The target was the YdhG-like domain-containing protein from Psychroflexus.

Target sequence: MSNKTQPTKASVSDFLNQIENDTQKQDCIKLNHFFKKVSSKEPTLWGSVIIGYGDYHYKYKSGREGDWFQLGYSPRKAYTSLYVYHNTPENKKLLEKLGKFKMGKSCINIKYLEDIELSVLKEICLNSIQFLNETYTDE

Starting minibinder: GEEDLAELEFKSARELVRYMRELARRLRARYSEDDPLTPAEAFYVGRAYGASDEMGDDEKTWARFQETARFLRRELNQ

Predicted complex (target, then binder):
């Protein structure tokens, strides 16, 4: 089935500037710099609410397929959701060192960026990119 | 189907949140480890389950909740 959440040409800078909570806005600006460096990709706004980096194409045995971002985040009212985690043995160990967070259904939720270790987050992100490249490449 | 968004006309954000959470539950039950939710489906399921933490009475919140419900309902009807 088609994936309605697609990358857009909308300005990520404008989106970040509209964040009302100043601490969250600054955290998201820092996250933008962080993800650009880790992914070597420019940000795109997915579905008006998710800032994503990179992309991959998934295809399931059932025939369901689509495109999604490799790494991303979305500021929420009470927290910021990080879409960075794939459940690998390496990433599972890294979560123990990440800091203060809560696991969501498909994301890691943080209150403040200072509550987590960026060096650990970087390792999680790199492992996740590698996982996606190995899982969904047709090379 | 038997219940569509136009006919129901939700009276409150709580009513809409309850509806989209039920849709999310049904969508999750349809799939498994061998045929899992797509990333987009997982995203909107997550939004449905977290919606009570995002409660507000403004038009943007209402629109986001309706978007989530419409997505989930559409996937269930396919």
């Amino acid at each position: 089935m088609s994936n309605k959440t697609q990358p857009t040409k909308a300005s990520v800078s404008d989106f970040l500037n509209q964040i009302e909570n100043d601490t969250q806005k600054q955290d998201c600006i820092k996250l933008n710099h962080f993800f650009k460096k880790v992914s070597s990709k420019e940000p795109t706004l997915w579905g008006s609410v998710i800032i994503g980096y990179g992309d991959y194409h998934y295809k399931y045995k059932s025939g369901r397929e689509g495109d999604w971002f490799q790494l991303g985040y979305s500021p929420r009212k009470a927290y910021t959701s990080l879409y960075v985690y794939h459940n690998t043995p390496e990433n599972k160990k890294l979560l123990e060192k990440l800091g203060k967070f809560k696991m969501g259904k498909s994301c890691i939720n943080i209150k403040y960026l200072e509550d987590i270790e960026l060096s650990v987050l970087k390792e999680i992100c790199l492992n996740s990119i590698q996982f996606l490249n190995e899982t969904y490449t047709d090379e | 189907g038997e219940e569509d968004l136009a006919e129901l006309e939700f009276k409150s954000a709580r009513e809409l949140v309850r509806y989209m959470r039920e849709l999310a539950r049904r969508l999750r039950a349809r799939y498994s480890e061998d045929d899992p939710l797509t990333p987009a489906e997982a995203f909107y399921v997550g939004r449905a389950y977290g919606a009570s933490d995002e409660m507000g009475d403004d038009e943007k919140t209402w629109a986001r909740f309706q978007e989530t419900a419409r997505f989930l309902r559409r996937e269930l009807n396919q």

All structures and binding changes described here were predicted by computation, and none was checked experimentally.

The first mutant, p.Arg28Lys with p.Pro36Ser and p.Glu41Tyr, seemed to diminish predicted affinity sharply against the starting design, our initial reference. It could not be placed reliably on the target. Binder Pro36 had rested on target Tyr60 and Glu41 had paired with target Arg64, so losing either could have mattered. Lysine at 28 kept a positive charge that had sat close to target Lys105.

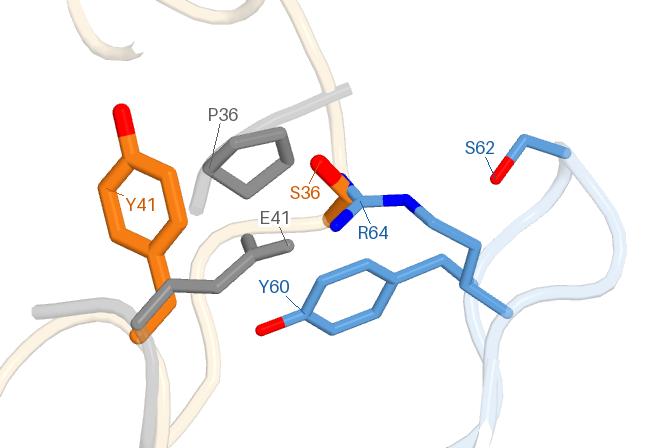
Binder p.Pro36Ser and p.Glu41Tyr overlaid on the reference pose near target Tyr60, Ser62 and Arg64, with old side chains gray, new ones orange and target residues blue. Here and below, any dashes link polar atoms that lie close in one sampled model; the text counts only contacts that most of the models share.

In this binder, p.Tyr31Leu, p.Pro39Gly and p.Tyr49Leu together greatly reduced modelled binding. No dependable complex emerged. The two tyrosines had lain against target Arg64 and Lys105, respectively, and Pro39 against target Tyr58 and Trp68, packing that smaller residues might not reproduce.

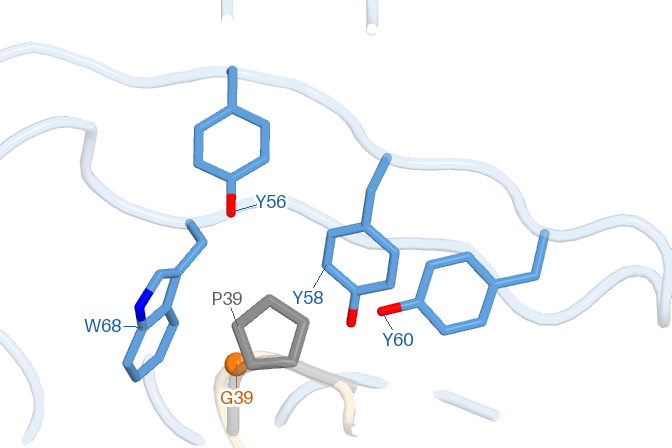
Binder p.Pro39Gly overlaid on the reference pose near target Tyr58 and Trp68.

The p.Ala40Asp mutant outperformed the reference in predicted binding. Alanine, early in the binder's second helix, had touched only target Trp68. Aspartate kept that contact, reached target Asn3, and hydrogen-bonded to Thr5 and the backbone of Lys4 and Thr5. A short carboxylate readily accepts such bonds and probably secured the target's N-terminal segment. This became the reference.

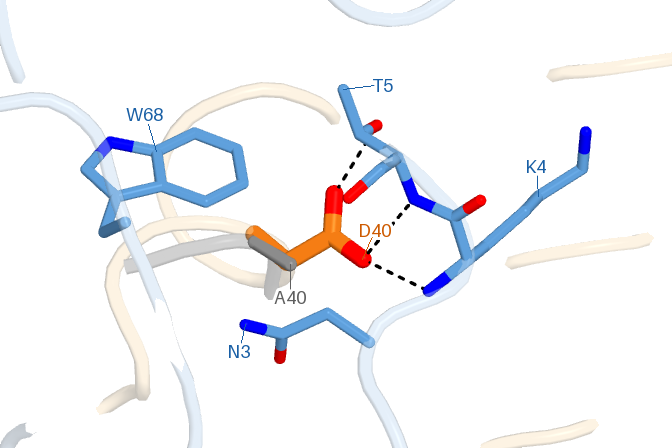
Binder p.Ala40Asp with target Asn3, Lys4, Thr5 and Trp68.

Compared with that reference, the binder carrying p.Pro36Val, p.Leu37Tyr and p.Glu54Gln showed a large loss of computed affinity. Its position was uncertain. Binder residues 36 and 37 had made backbone hydrogen bonds to target Arg64 and Tyr60, which may depend on loop shape, while Glu54 had suited the basic target pair Arg76 and Lys77.

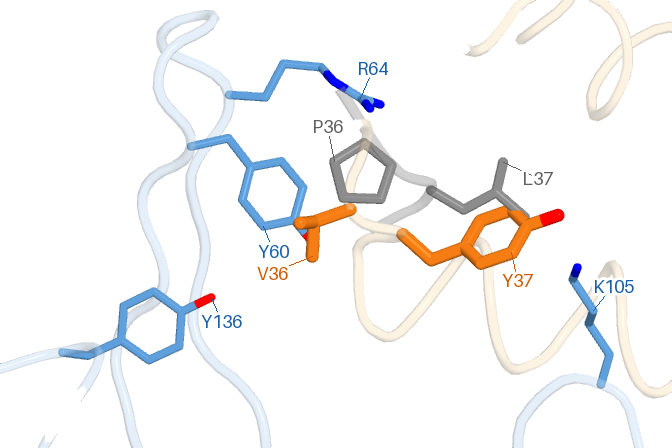
Binder p.Pro36Val and p.Leu37Tyr overlaid on the reference pose near target Tyr60 and Arg64.

Combining p.Asp40Ala, p.Arg47Gln and p.Phe71Tyr appeared to lower predicted affinity. Gln47 replaced a like-charge encounter with target Arg76 by a hydrogen bond, but Ala40 gave up the bonds to target Lys4 and Thr5, and Tyr71 lost the phenylalanine's contact with Lys4. The losses apparently outweighed the gain.

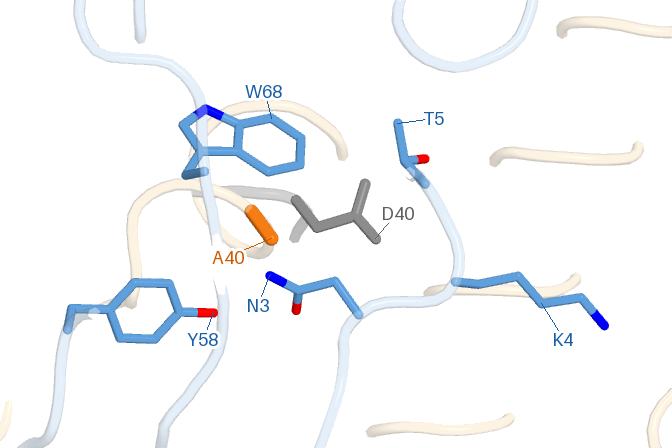
Binder p.Asp40Ala with target Asn3, Lys4, Thr5 and Trp68.

On its own, p.Asp53Gly cut modelled binding severely. Asp53, in the second helix, had only grazed target Ala78 and Tyr79, and glycine made no lasting contact. Binder Tyr31 also left target Arg64, and Glu54 lost its bond to the backbone of target Lys77. These small changes did not readily explain so large an effect.

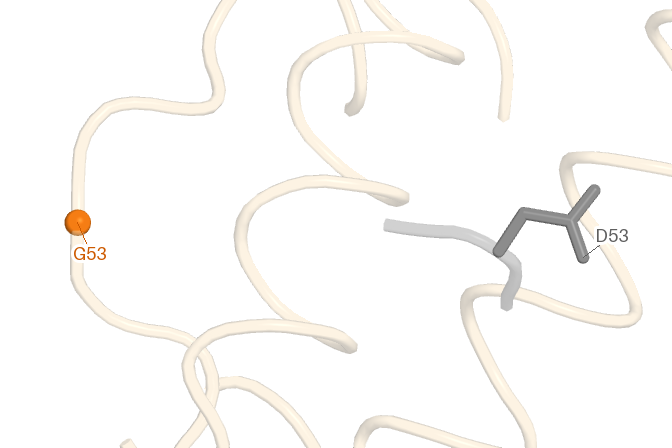
Binder p.Asp53Gly with the old binder overlaid on the new pose and no target residue close enough to draw.

The mutant with p.Pro39Val, p.Asp53Ser and p.Glu54Met fell far short of the reference in predicted binding. It had no trustworthy binding mode. It lacked both the proline ring beside target Tyr58 and Trp68 and the acid beside target Arg76 and Lys77, and these effects could not be separated.

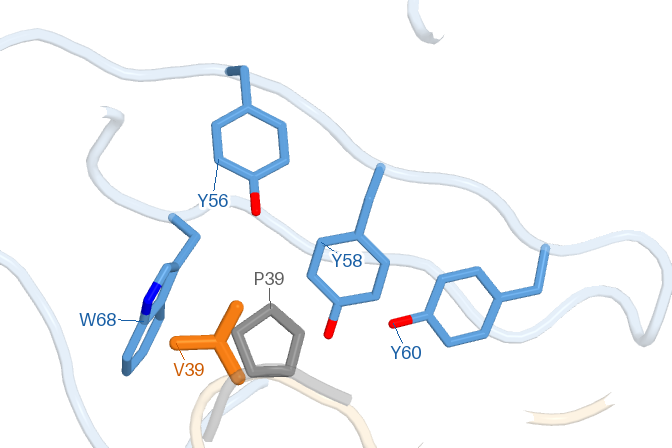
Binder p.Pro39Val overlaid on the reference pose near target Tyr58 and Trp68.

Relative to the reference, p.Asp40Glu with p.Glu41Arg and p.Glu54Val brought a steep loss of expected affinity. Docking was unresolved. Glutamate may have been too long for the hydrogen bonds of Asp40, arginine put a positive charge where Glu41 had paired with target Arg64, and valine removed the acid near target Lys77.

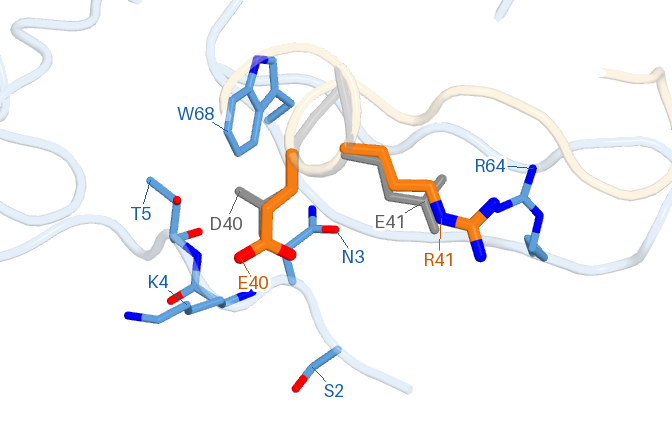
Binder p.Asp40Glu and p.Glu41Arg overlaid on the reference pose near target Lys4, Thr5 and Arg64.

Together, p.Asp40Tyr, p.Arg47Tyr and p.Glu75Gln seemed to weaken predicted affinity greatly. Tyr40 still bonded to the target backbone at Lys4 and Thr5, but lost the additional hydrogen bond to Thr5. Tyr47 engaged target Arg76, Gln75 lost a marginal contact with target Met1, and binder Phe71 left target Lys4. With so much retained, the contacts explained the drop poorly.

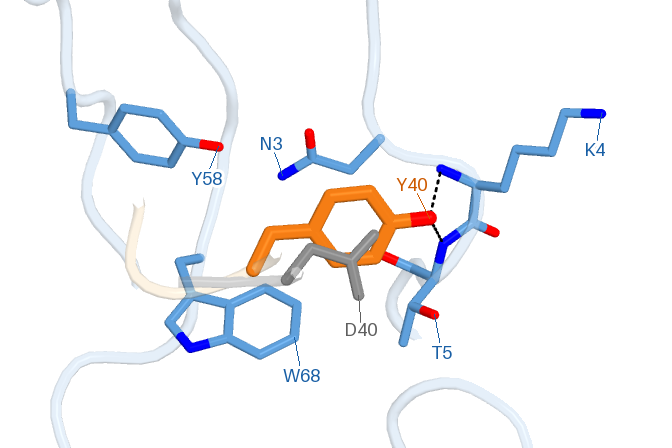
Binder p.Asp40Tyr with target Asn3, Lys4, Thr5 and Trp68.

Alone, p.Pro39Tyr drastically reduced computed binding. No convincing complex formed. As with glycine and valine here, the likely difficulty was losing a compact, rigid ring that fitted against target Tyr58 and Trp68 near the start of the helix.

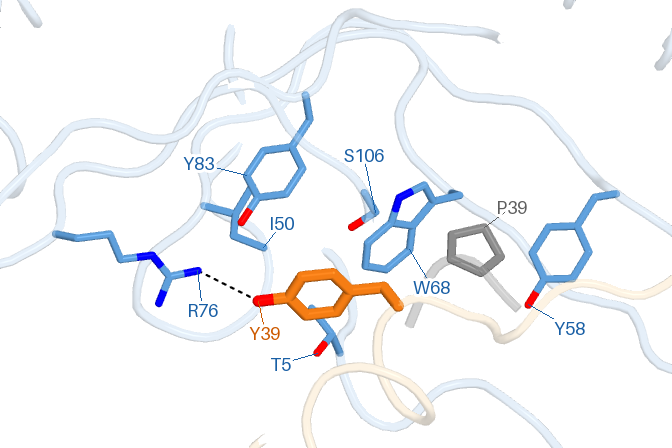
Binder p.Pro39Tyr with target residues including Ile50, Tyr58, Trp68 and Tyr83.

The mutant bearing p.Arg47Ser, p.Gly50Gln and p.Glu59Ala surpassed the reference in predicted binding. Ser47 hydrogen-bonded to target Arg76, replacing a likely repulsion, and Gln50 reached target Asn109 where glycine had made no steady contact. Position 59 stayed clear of the target, while binder Thr61 gained a bond to target Lys77. The new polar contacts plausibly helped, though no substitution was isolated. All three were carried into the new reference.

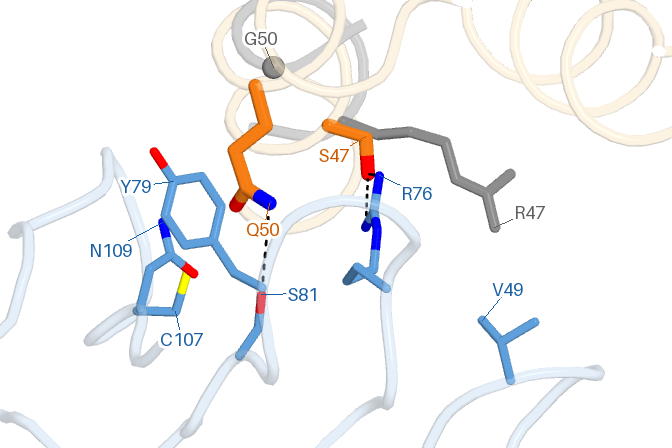
Binder p.Gly50Gln and p.Arg47Ser with target Arg76, Tyr79 and Asn109.

Against this reference, the binder with p.Thr38Val, p.Tyr49Phe and p.Arg74Ala showed a major loss of modelled affinity. It could not be positioned with confidence. Thr38 had packed against target Tyr58, whereas Tyr49 and Arg74 had merely brushed target Lys105 and Lys4. Threonine can cap a helix and valine cannot, which offered one untested explanation.

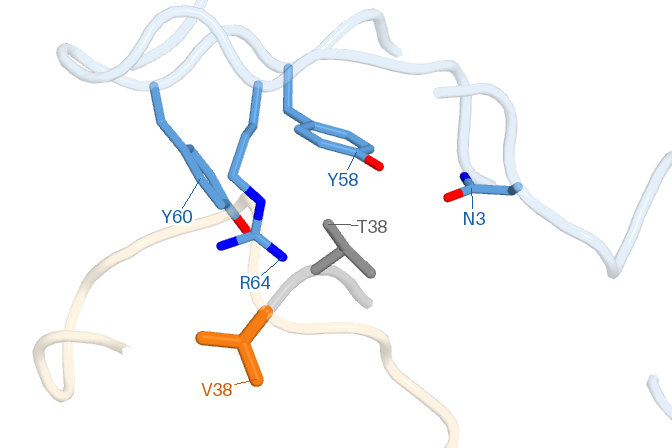
Binder p.Thr38Val overlaid on the reference pose near target Tyr58, Tyr60 and Arg64.

The set p.Asp40Ala, p.Gln50Asp and p.Asp53Glu appeared to diminish predicted affinity substantially. Ala40 retained only target Trp68. Asp50 traded target Asn109 for Gly104 and the Lys105 backbone, and Glu53 lost the aspartate's contact with target Tyr79. Several anchors thus went at once.

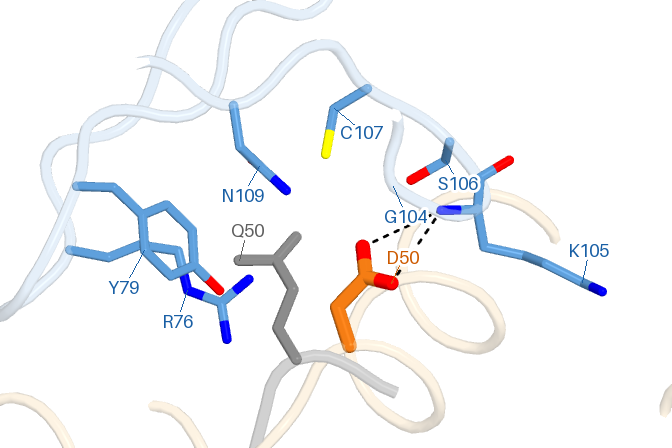
Binder p.Gln50Asp with target Gly104, Lys105 and Asn109.

In this binder, p.Asp40Ala with p.Gln50Tyr and p.Thr61Leu strongly reduced expected binding. Ala40 again released the target's N-terminal segment, and Tyr50 lay against target Gly104 without bonding to Asn109. Leu61 could not supply threonine's hydrogen bond to target Lys77, and binder Asp58 lost its salt bridge to that lysine. The added packing apparently did not compensate.

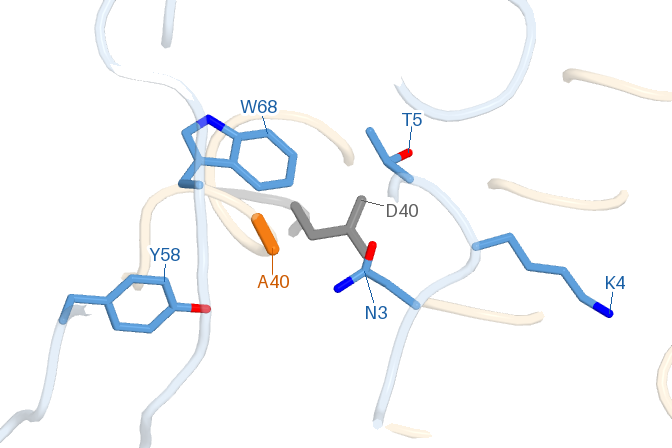
Binder p.Asp40Ala with target Asn3, Lys4, Thr5 and Trp68.

The p.Glu3Asp, p.Arg25Glu and p.Arg28Glu mutant exceeded the reference in predicted binding. Position 28, in the first helix, went from opposing the charge of target Lys105 to forming a salt bridge with it. Positions 3 and 25 made no steady contact before or after. The bridge was the likeliest contributor, though a more negative binder may also have suited this basic surface. All three substitutions were kept in the reference.

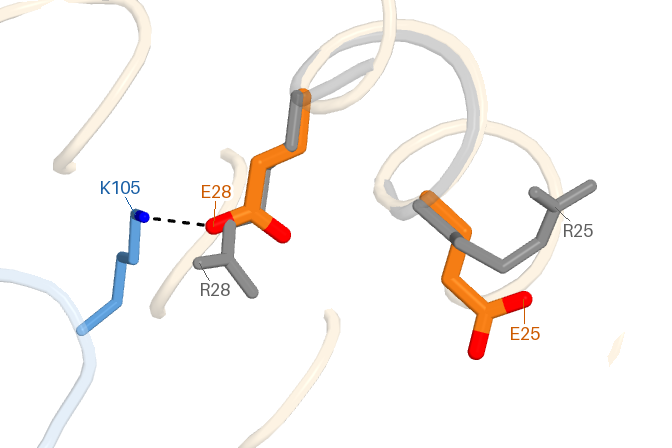
Binder p.Arg28Glu and p.Arg25Glu with target Lys105.

Compared with the reference, the binder carrying p.Tyr44Trp, p.Asp53Leu and p.Glu54Gln showed a large loss of computed affinity. It adopted a different pose in which none of the three held the target. Tyr44 and Asp53 had made only glancing contacts, but Glu54 had formed a salt bridge with target Arg76, whose loss may have contributed.

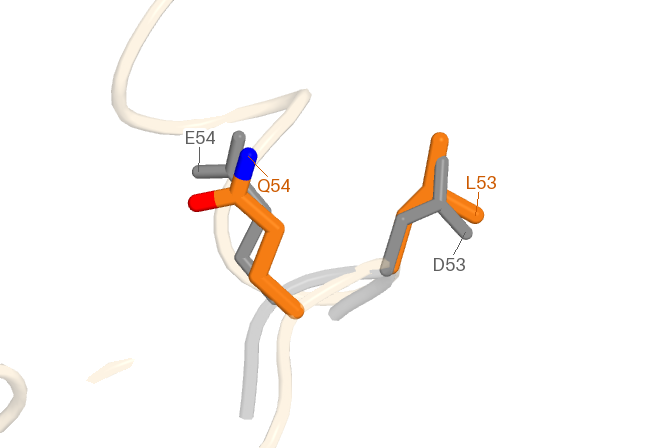
Binder p.Glu54Gln and p.Asp53Leu with the old binder overlaid on the new pose and no target residue close enough to draw.

The best design overall combined p.Glu3Asp, p.Arg25Glu, p.Arg28Glu, p.Ala40Asp, p.Arg47Ser, p.Gly50Gln and p.Glu59Ala. Its interface was modelled confidently, and its predicted binding far exceeded that of the start.

Final sequence: GEDDLAELEFKSARELVRYMRELAERLEARYSEDDPLTPDEAFYVGSAYQASDEMGDDAKTWARFQETARFLRRELNQ

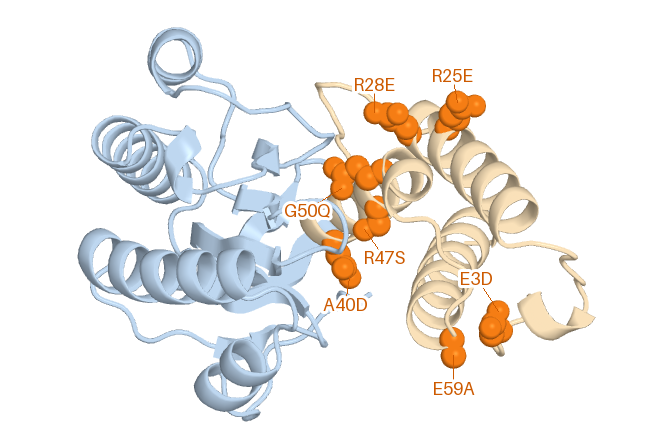
The final complex, with the target pale blue, the binder pale orange and side chains differing from the start as orange spheres.

The predictions favored a compact hydrophobic core of contacts ringed by acidic and polar residues. Binder Pro36, Thr38 and Pro39 lay against target Tyr60, Tyr58 and Trp68, and Phe43 covered target Ile50 and Tyr83. Single substitutions gave the firmest support to proline at 39, aspartate at 40 for the target's N-terminal segment, and, less explicably, aspartate at 53.

The target's basic residues were best met by acids: Glu28 for Lys105, Asp35 and Glu41 for Arg64, Glu54 for Arg76, and Asp58 for Lys77. Neutral hydrogen-bonding side chains suited binder positions 47, 50 and 61, reaching target Arg76, Asn109 and Lys77, although these preferences rested on combined substitutions. The models argued against positive charge facing target Lys105 or Arg76, against remodelling binder residues 36 to 39, and against giving up Asp40, Asp53 or Glu54.